Designing a minibinder against 2-iminobutanoate/2-iminopropanoate deaminase

An arginine projects from a helix of the target, 2-iminobutanoate/2-iminopropanoate deaminase, into a cluster of acidic and hydrophobic side chains on an 83-residue minibinder. Around it, the binder's sheet lies across a mostly helical, highly charged surface.

The target sequence is: MTQRRVILSGSTFEEQIGYARAVVDGDRVYVSGTTGFDYTAMTISDDVVEQAEQCLRNIEAALAEAGCTFDDVVRVRYLLPDRADFEPCWPVLRRRFGTVRPAATMLECGLADPRMKIEIEVDARRTAG

The starting binder is: SRAEELLDAIRERYEDADPDDLPINDGEPTVYPFYDEEDDRDYTLEVETMRNPKTGYLYTYYLLIYRGDDGRTYTASLLLRYR

Structure prediction before any mutation:
């Protein structure tokens, strides 16, 4: 029987707030809201399109730890402080989501760090092994 | 990974490209299927050059696509910003 497990990124906020990078619960995978911070370079781009690409790369890594790819994504939420920044990201988003076509929501809302221009949250369903 | 090595070679070749030589094809990616002898695998490279109308920045997006032994589609990507 499948069991629930968490995927941790080593972020201090995960421990301080009590959340995980992702949760695997049976065939469902819940990836926490993900920003465009580049943990290899320890930087964040000031450009929303580059942030969106980095969000997707970070999400891809979390999905891979859960045994998933973008083909498994069923739900996506986009959170942006400035709704005018959404359409410029469409080409990058289309390249990753254009075939799988998850159910989508976009929200204009503040994010925890003022440098963040986009945050992306996905839910996935693992395919039978 | 081999996919990241292929993208590193693309970065090295094109990171200093003259933006005036990059035809805009937003929404119409150019598709290059190829076979890589080193890892014995078929790849598809999609290349799309686009402009953010809000900022005027120009980008080229490289998406490398392949099928794993498990039948799933895997991707790797590179985004280069010019101006």
């Amino acid at each position: 029987m499948t069991q629930r497990r968490v995927i941790l990124s080593g972020s201090t906020f995960e421990e301080q707030i009590g959340y995980a990078r992702a949760v695997v619960d049976g065939d469902r995978v819940y990836v926490s809201g993900t920003t465009g911070f580049d943990y290899t370079a320890m930087t964040i781009s000031d450009d929303v399109v580059e942030q969106a690409e980095q969000c997707l790369r970070n999400i891809e890594a979390a999905l891979a730890e859960a045994g998933c790819t973008f083909d498994d994504v069923v739900r996506v939420r986009y959170l942006l402080p400035d709704r005018a920044d959404f359409e410029p990201c469409w080409p990058v988003l289309r390249r990753r989501f254009g075939t799988v076509r998850p159910a989508a929501t976009m929200l204009e809302c503040g994010l925890a760090d003022p440098r963040m221009k986009i945050e992306i949250e996905v839910d996935a369903r693992r395919t039978a092994g | 990974s081999r996919a990241e090595e292929l993208l590193d070679a693309i970065r090295e070749r094109y990171e200093d490209a003259d933006p005036d030589d990059l035809p805009i094809n937003d929404g119409e990616p150019t598709v290059y299927p190829f076979y890589d002898e080193e890892d014995d695998r078929d790849y598809t490279l999609e290349v799309e050059t686009m402009r953010n109308p809000k900022t005027g920045y120009l980008y080229t997006y490289y998406l490398l696509i392949y099928r794993g032994d498990d039948g799933r589609t895997y991707t790797a990507s590179l985004l280069l910003r010019y101006r």

Every verdict on binding is a prediction from a modelled interface, so structures and outcomes alike are computed, not measured. Each variant makes replacements in the reference, meaning the best binder so far, and they carry forward only if it becomes the new reference.

1. In your opinion, does L63K/Y74R push predicted affinity up or down? Down. Binder L63 rests against that arginine, target R95, whereas lysine hydrogen-bonds to its backbone. Position 74 loses target T69, and binder T75 loses its hydrogen bonds to target E60 and R96. Extra positive charge may suit this arginine-rich patch poorly.

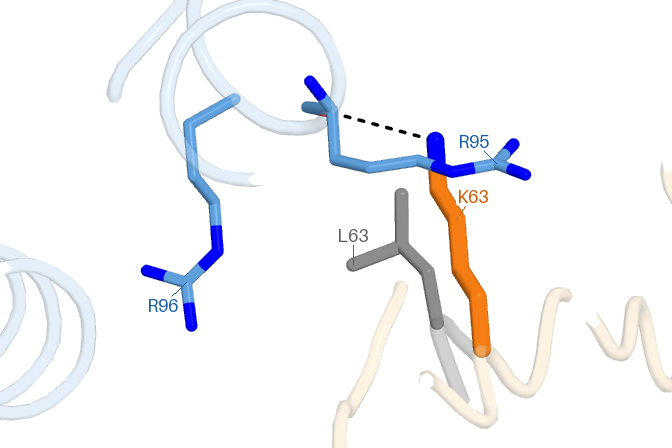
L63K is shown near target R95 and R96, with the old side chain gray, the new one orange and target residues blue. Dashes in these pictures mark polar contacts in a single prediction; the description keeps to bonds found in a majority of the models.

2. Does T75N/S77W compromise predicted binding relative to the reference? Yes, it does. The small hydroxyl residues on strand 4 hydrogen-bond to target E53, E60 and R96. Asparagine finds no lasting partner, while tryptophan keeps the backbone bond to target R57 and leans on E60 and R96. Bulk seems a poor substitute for those polar links.

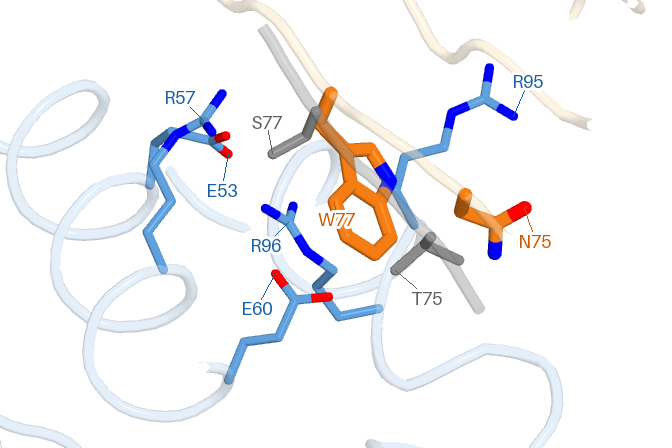
T75N/S77W is shown with target E53, R57, E60 and R96.

3. Suppose someone swaps in N52Y/K54Y. Is that an upgrade for predicted binding? No, a large downgrade. In the reference, N52 touches target P88 and K54 forms salt bridges with target D82 and D85. The variant cannot be placed reliably, so lost charge pairing is only a possible cause.

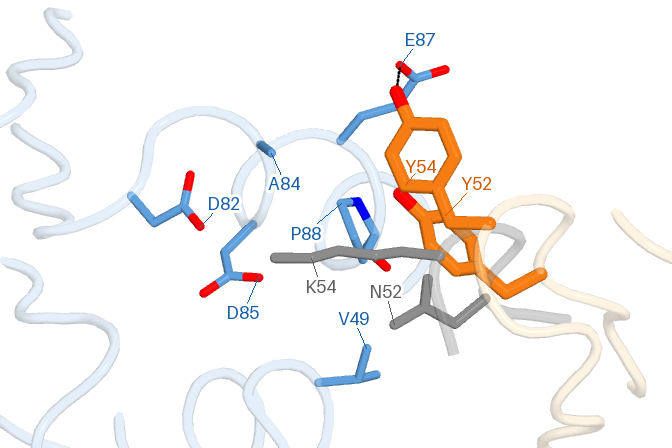
N52Y/K54Y appears beside target D82, D85 and P88.

4. Answer with up, down or flat: where does R72I/L79K take predicted binding? Far down. Binder R72 pairs with target D72, and L79 on strand 4 lies against target V49, E50 and E53. No trustworthy arrangement emerges for the variant. Despite the nearby acids, leucine may be needed to cover the valine and the glutamates' carbon stems.

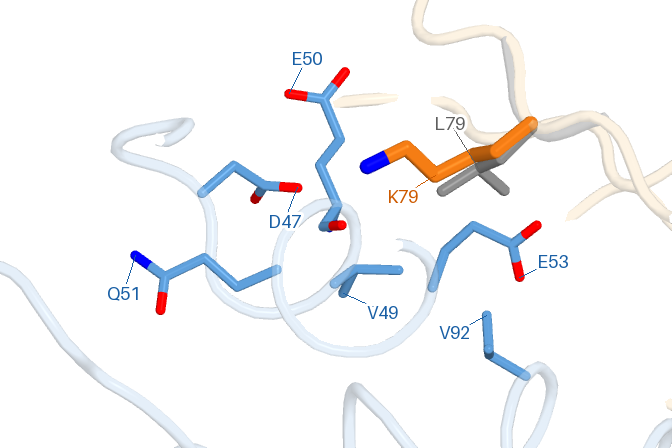
L79K is overlaid on the earlier design's pose, near target V49, E50 and E53.

5. Would you say M50W/R81Y pushes predicted affinity up or down? Neither, it seems. Binder M50 touches only target P91, while tryptophan also reaches V49, V92 and the backbone of P88. Tyrosine at 81 keeps the packing but gives up salt bridges to target D46, D47 and E50. A gain and a loss may cancel.

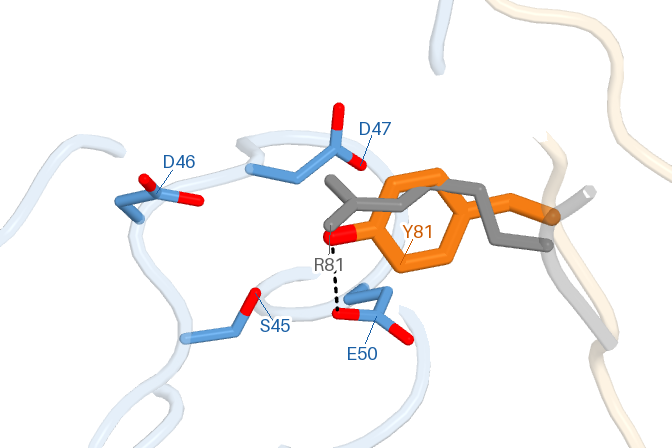
R81Y is shown with target D46, D47 and E50.

6. Does T75G/L79F compromise modelled binding? Yes, severely. It removes the threonine that bonds to target E60 and R96 and puts a rigid ring where leucine meets target V49. Glycine could loosen the strand and phenylalanine could crowd the interface, but the modelled complex is too uncertain to tell.

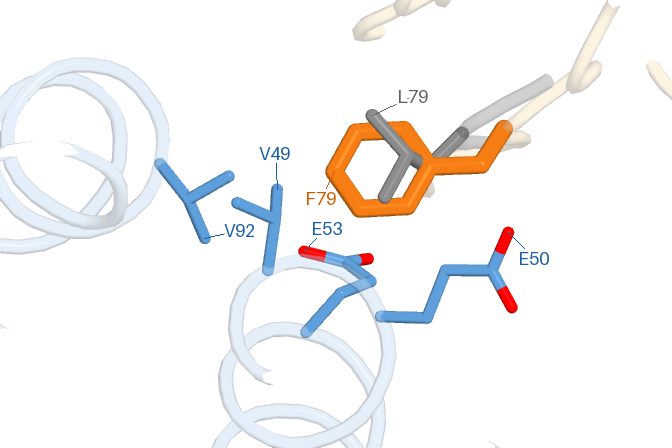
L79F appears among target V49, E50, E53 and V92.

7. Suppose E46Y/L79R goes in. Is predicted binding upgraded? No, it falls steeply. Binder E46 can no longer form its salt bridge with target R95, and a charged side chain again replaces L79. With no dependable structure, blaming the lost leucine remains an inference.

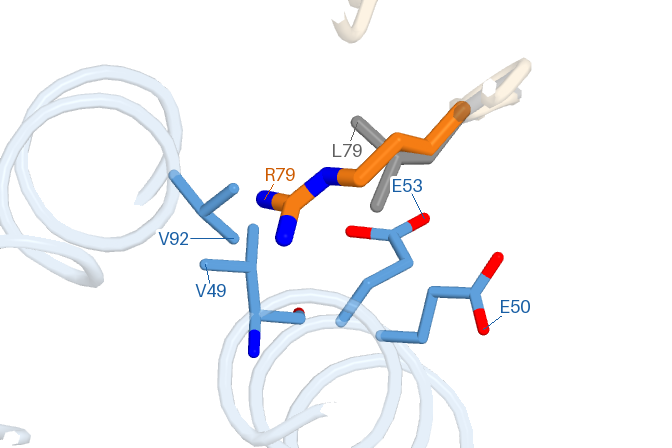
L79R is overlaid on the earlier design's pose, beside target V49, E50 and E53.

8. Up, down or flat: how does M50L/Y57K affect predicted binding? Flat. Leucine covers target P91 as methionine does. Lysine only grazes target D47, where Y57 rests in the reference, and binder P53 picks up target P88. The ring at 57 therefore looks dispensable.

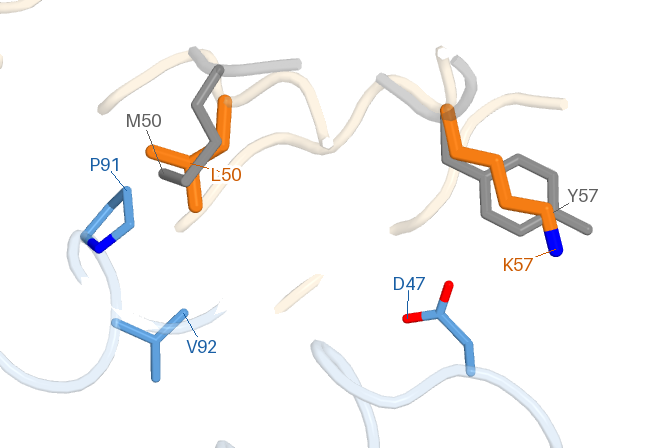
M50L/Y57K is shown with target D47, P91 and V92.

9. Which way do you think M50Y/Y59I moves predicted affinity? Down. Tyrosine at 50 keeps target P91 and bonds to the backbone of P88. On strand 3, isoleucine retains target V49 but loses Y59's hydrogen bond and packing with target D47, which binder Y57 also leaves. The shorter, branched residue at 59 may be the cost.

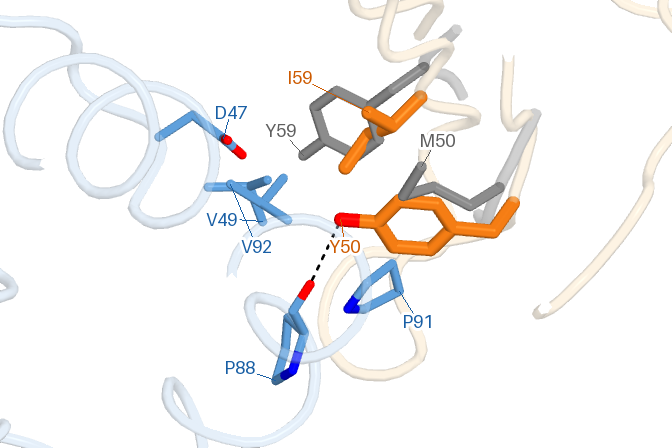
M50Y/Y59I appears with target D47, V49, P88 and P91.

10. Does E4R/L63A compromise predicted binding? No, it roughly matches the reference. Alanine still touches target R95, suggesting that 63 needs little bulk. Position 4, previously without a partner, brings positive charge near target R57. Elsewhere, binder N52 and P53 gain contacts while Y61, R72 and T75 lose hydrogen bonds.

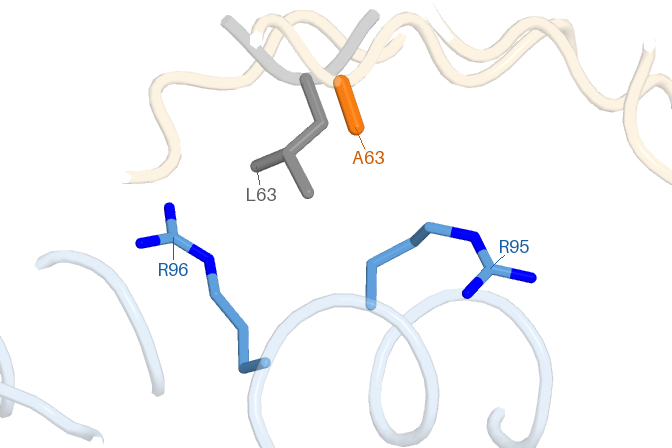
L63A is shown beside target R95 and R96.

11. Suppose someone introduces Y59F/R81K. Is that an upgrade in modelled binding? No, more of a wash. Phenylalanine loses the hydrogen bond to target D47 but stays against D47 and V49, hinting that the ring matters more than its hydroxyl. Of arginine's salt bridges, lysine keeps only that to target E50. New contacts from binder N52 to target D47 and V49 may compensate.

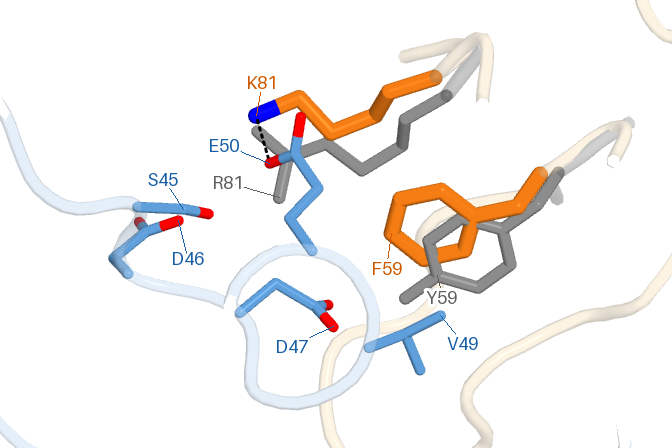
Y59F/R81K appears with target D46, D47, V49 and E50.

12. Answer up, down or flat: what does M50W do to predicted binding? Up, and this variant becomes the reference. From strand 2, tryptophan extends methionine's contact with target P91 to V92 and hydrogen-bonds to the backbone of P88. A broad ring with an NH donor seems well suited here, even though binder Y57 and R72 lose contacts. The result also implies that R81Y cancels this gain in variant 5.

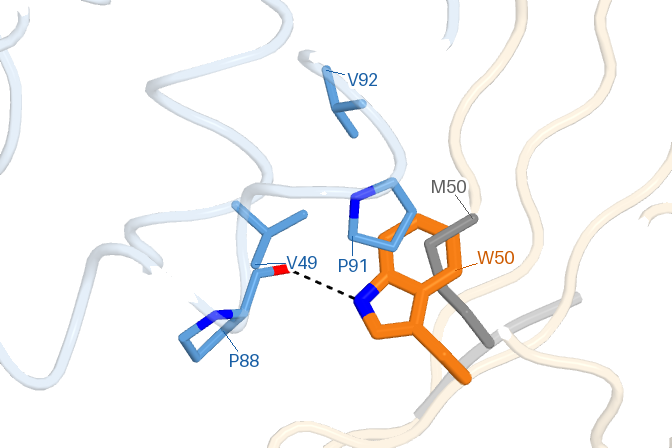
M50W is shown with target V49, P88, P91 and V92.

13. In your view, does Y59I/L79M push predicted affinity up or down? Sharply down. Methionine meets the same target residues as leucine, but isoleucine again abandons target D47, and binder R81 loses D47 too. Weaker engagement of this acidic loop is a plausible cause, although methionine's flexibility could contribute.

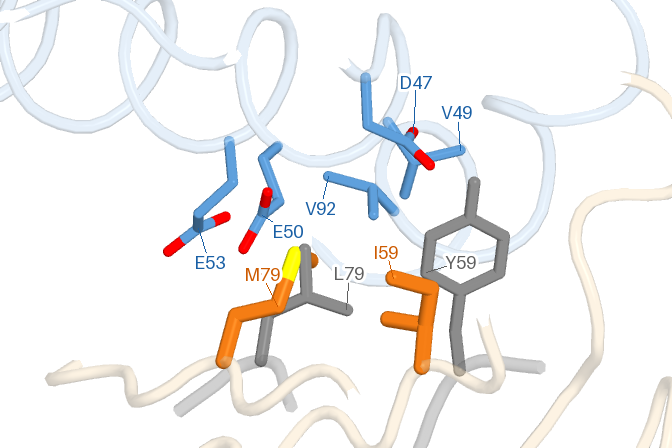
Y59I/L79M appears beside target D47, V49, E50 and E53.

14. Does L63N/Y74E compromise predicted binding? No, it is an improvement, and both replacements join the reference. Asparagine lies against target R95 as leucine does, and position 74 has no stable partner before or after. Binder S77 and R81 even lose bonds to target E53 and D47, respectively. The contacts do not explain this gain.

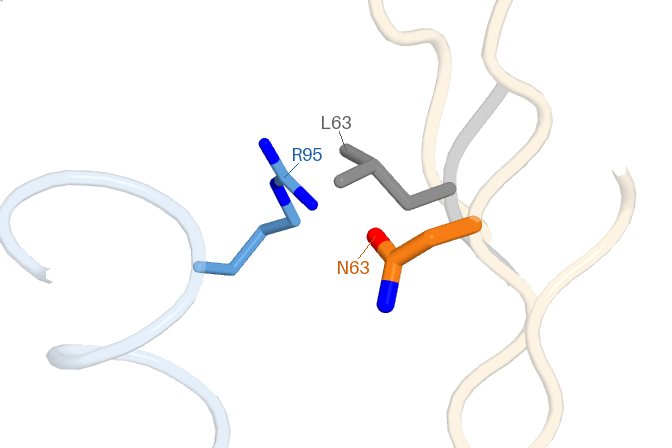
L63N is shown next to target R95.

15. Suppose E48K/Y59L is swapped in. Is predicted binding upgraded? No, it is heavily downgraded. Binder E48 touches target P91 and pairs with R94, which lysine would be expected to repel. Leucine also removes the ring beside target D47. Either could matter, as the variant's placement is unresolved.

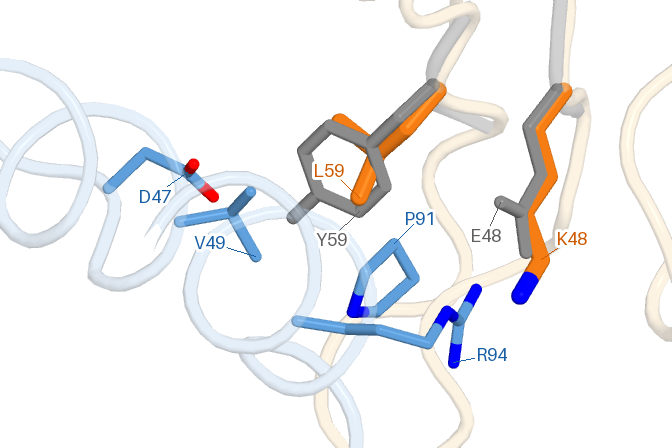
E48K/Y59L is overlaid on the earlier design's pose, with target D47, V49, P91 and R94.

16. Up, down or flat: how does W50Y/R81K affect modelled binding? Far down. Tyrosine keeps target P91 but loses V92 and the bond to the P88 backbone. Lysine pairs with target D47 and E50, where arginine pairs with D46 and E50. Since variant 11 tolerates R81K, losing tryptophan is the likelier cause.

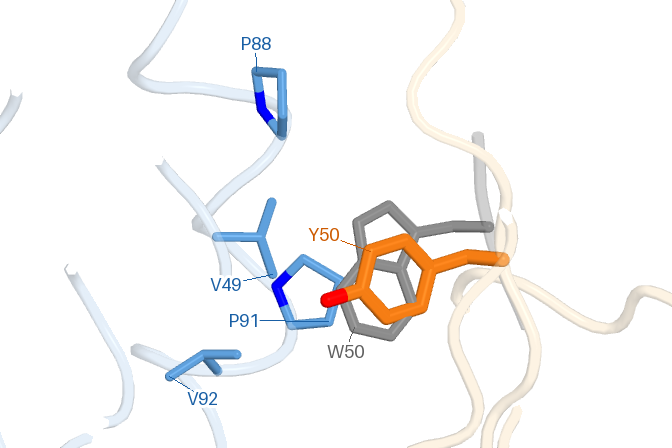
W50Y appears with target P88, P91 and V92.

17. Do you expect Y59Q/R81G to move predicted affinity up or down? Down, by a wide margin. The ring over target D47 and V49 disappears along with the arginine serving target D46 and E50. The model settles on no convincing complex, perhaps because so little remains to hold the acidic patch.

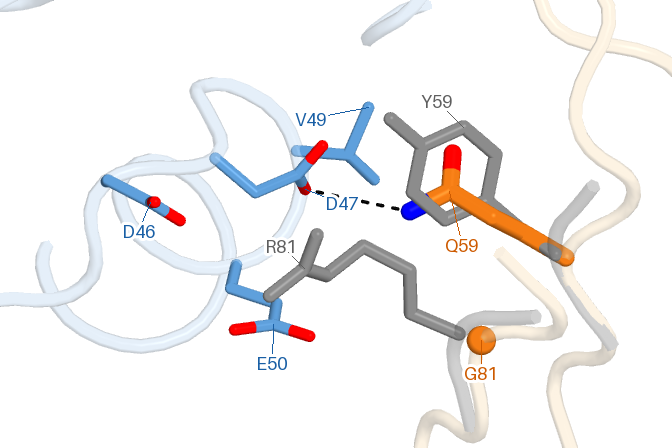
Y59Q/R81G is shown with target D46, D47, V49 and E50.

18. Does Y61Q/R81Y compromise predicted binding? Yes. Binder Y61 hydrogen-bonds to target E53 and R96 and lies against E53, P91, V92 and R95, whereas glutamine only bonds to the P91 backbone. Tyrosine at 81 again forfeits the salt bridges. A new pairing of binder R83 with target D46 apparently cannot repay these losses.

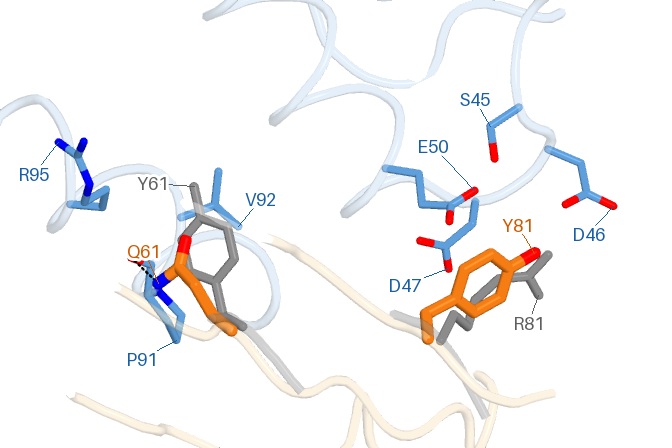
Y61Q/R81Y appears with target D46, E50, P91 and R95.

19. Suppose someone swaps in L6M/D26E. Is that an upgrade for predicted binding? Yes, and it becomes the reference. Position 6, in the binder's helix, makes no lasting target contact either way. In the loop, glutamate reaches target P91 where D26 has no steady partner. Its extra length may help, but neither replacement is tested alone.

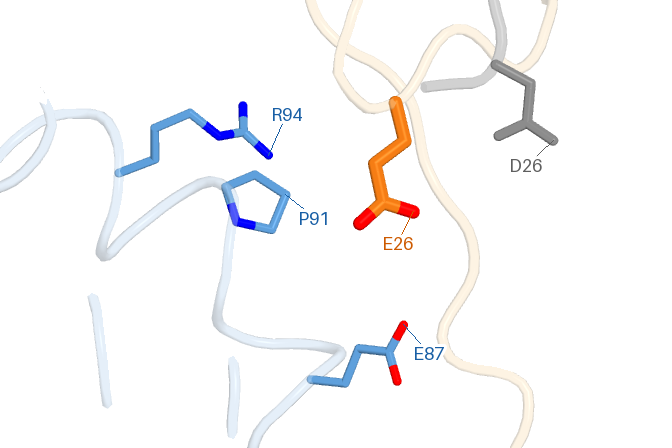
D26E is shown near target E87, P91 and R94, with the old binder overlaid on the new pose.

The best design combines L6M/D26E/M50W/L63N/Y74E. Its predicted binding is far better than that of the starting binder, and its interface is modelled with confidence.

Its sequence is: SRAEEMLDAIRERYEDADPDDLPINEGEPTVYPFYDEEDDRDYTLEVETWRNPKTGYLYTYYNLIYRGDDGRTETASLLLRYR

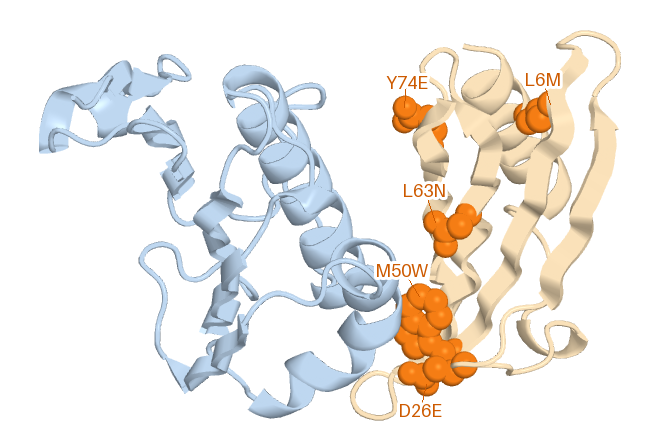
The final complex shows the target in pale blue, the binder in pale orange and the side chains that differ from the start as orange spheres.

The predictions favor a binder with a hydrophobic, aromatic centre and matching charges around it. The clearest preference is tryptophan at binder position 50, covering target P91 and V92 and bonding to the P88 backbone. Evidence from paired replacements also supports an aromatic ring at 59 over target D47 and V49, tyrosine at 61 reaching target E53 and R96, and leucine at 79 against target V49, E50 and E53.

At the rim, the favored designs keep a positive residue at 81, preferably arginine, facing target D46 and E50. They also keep binder K54 beside target D82 and D85, binder E48 beside target R94, and small hydroxyl residues at 75 and 77. Binder positions 57 and 63 appear more forgiving. The predictions argue against aliphatic residues at 59, charge or extra bulk at 79, neutral residues at 81, and added positive charge facing target R94 and R95.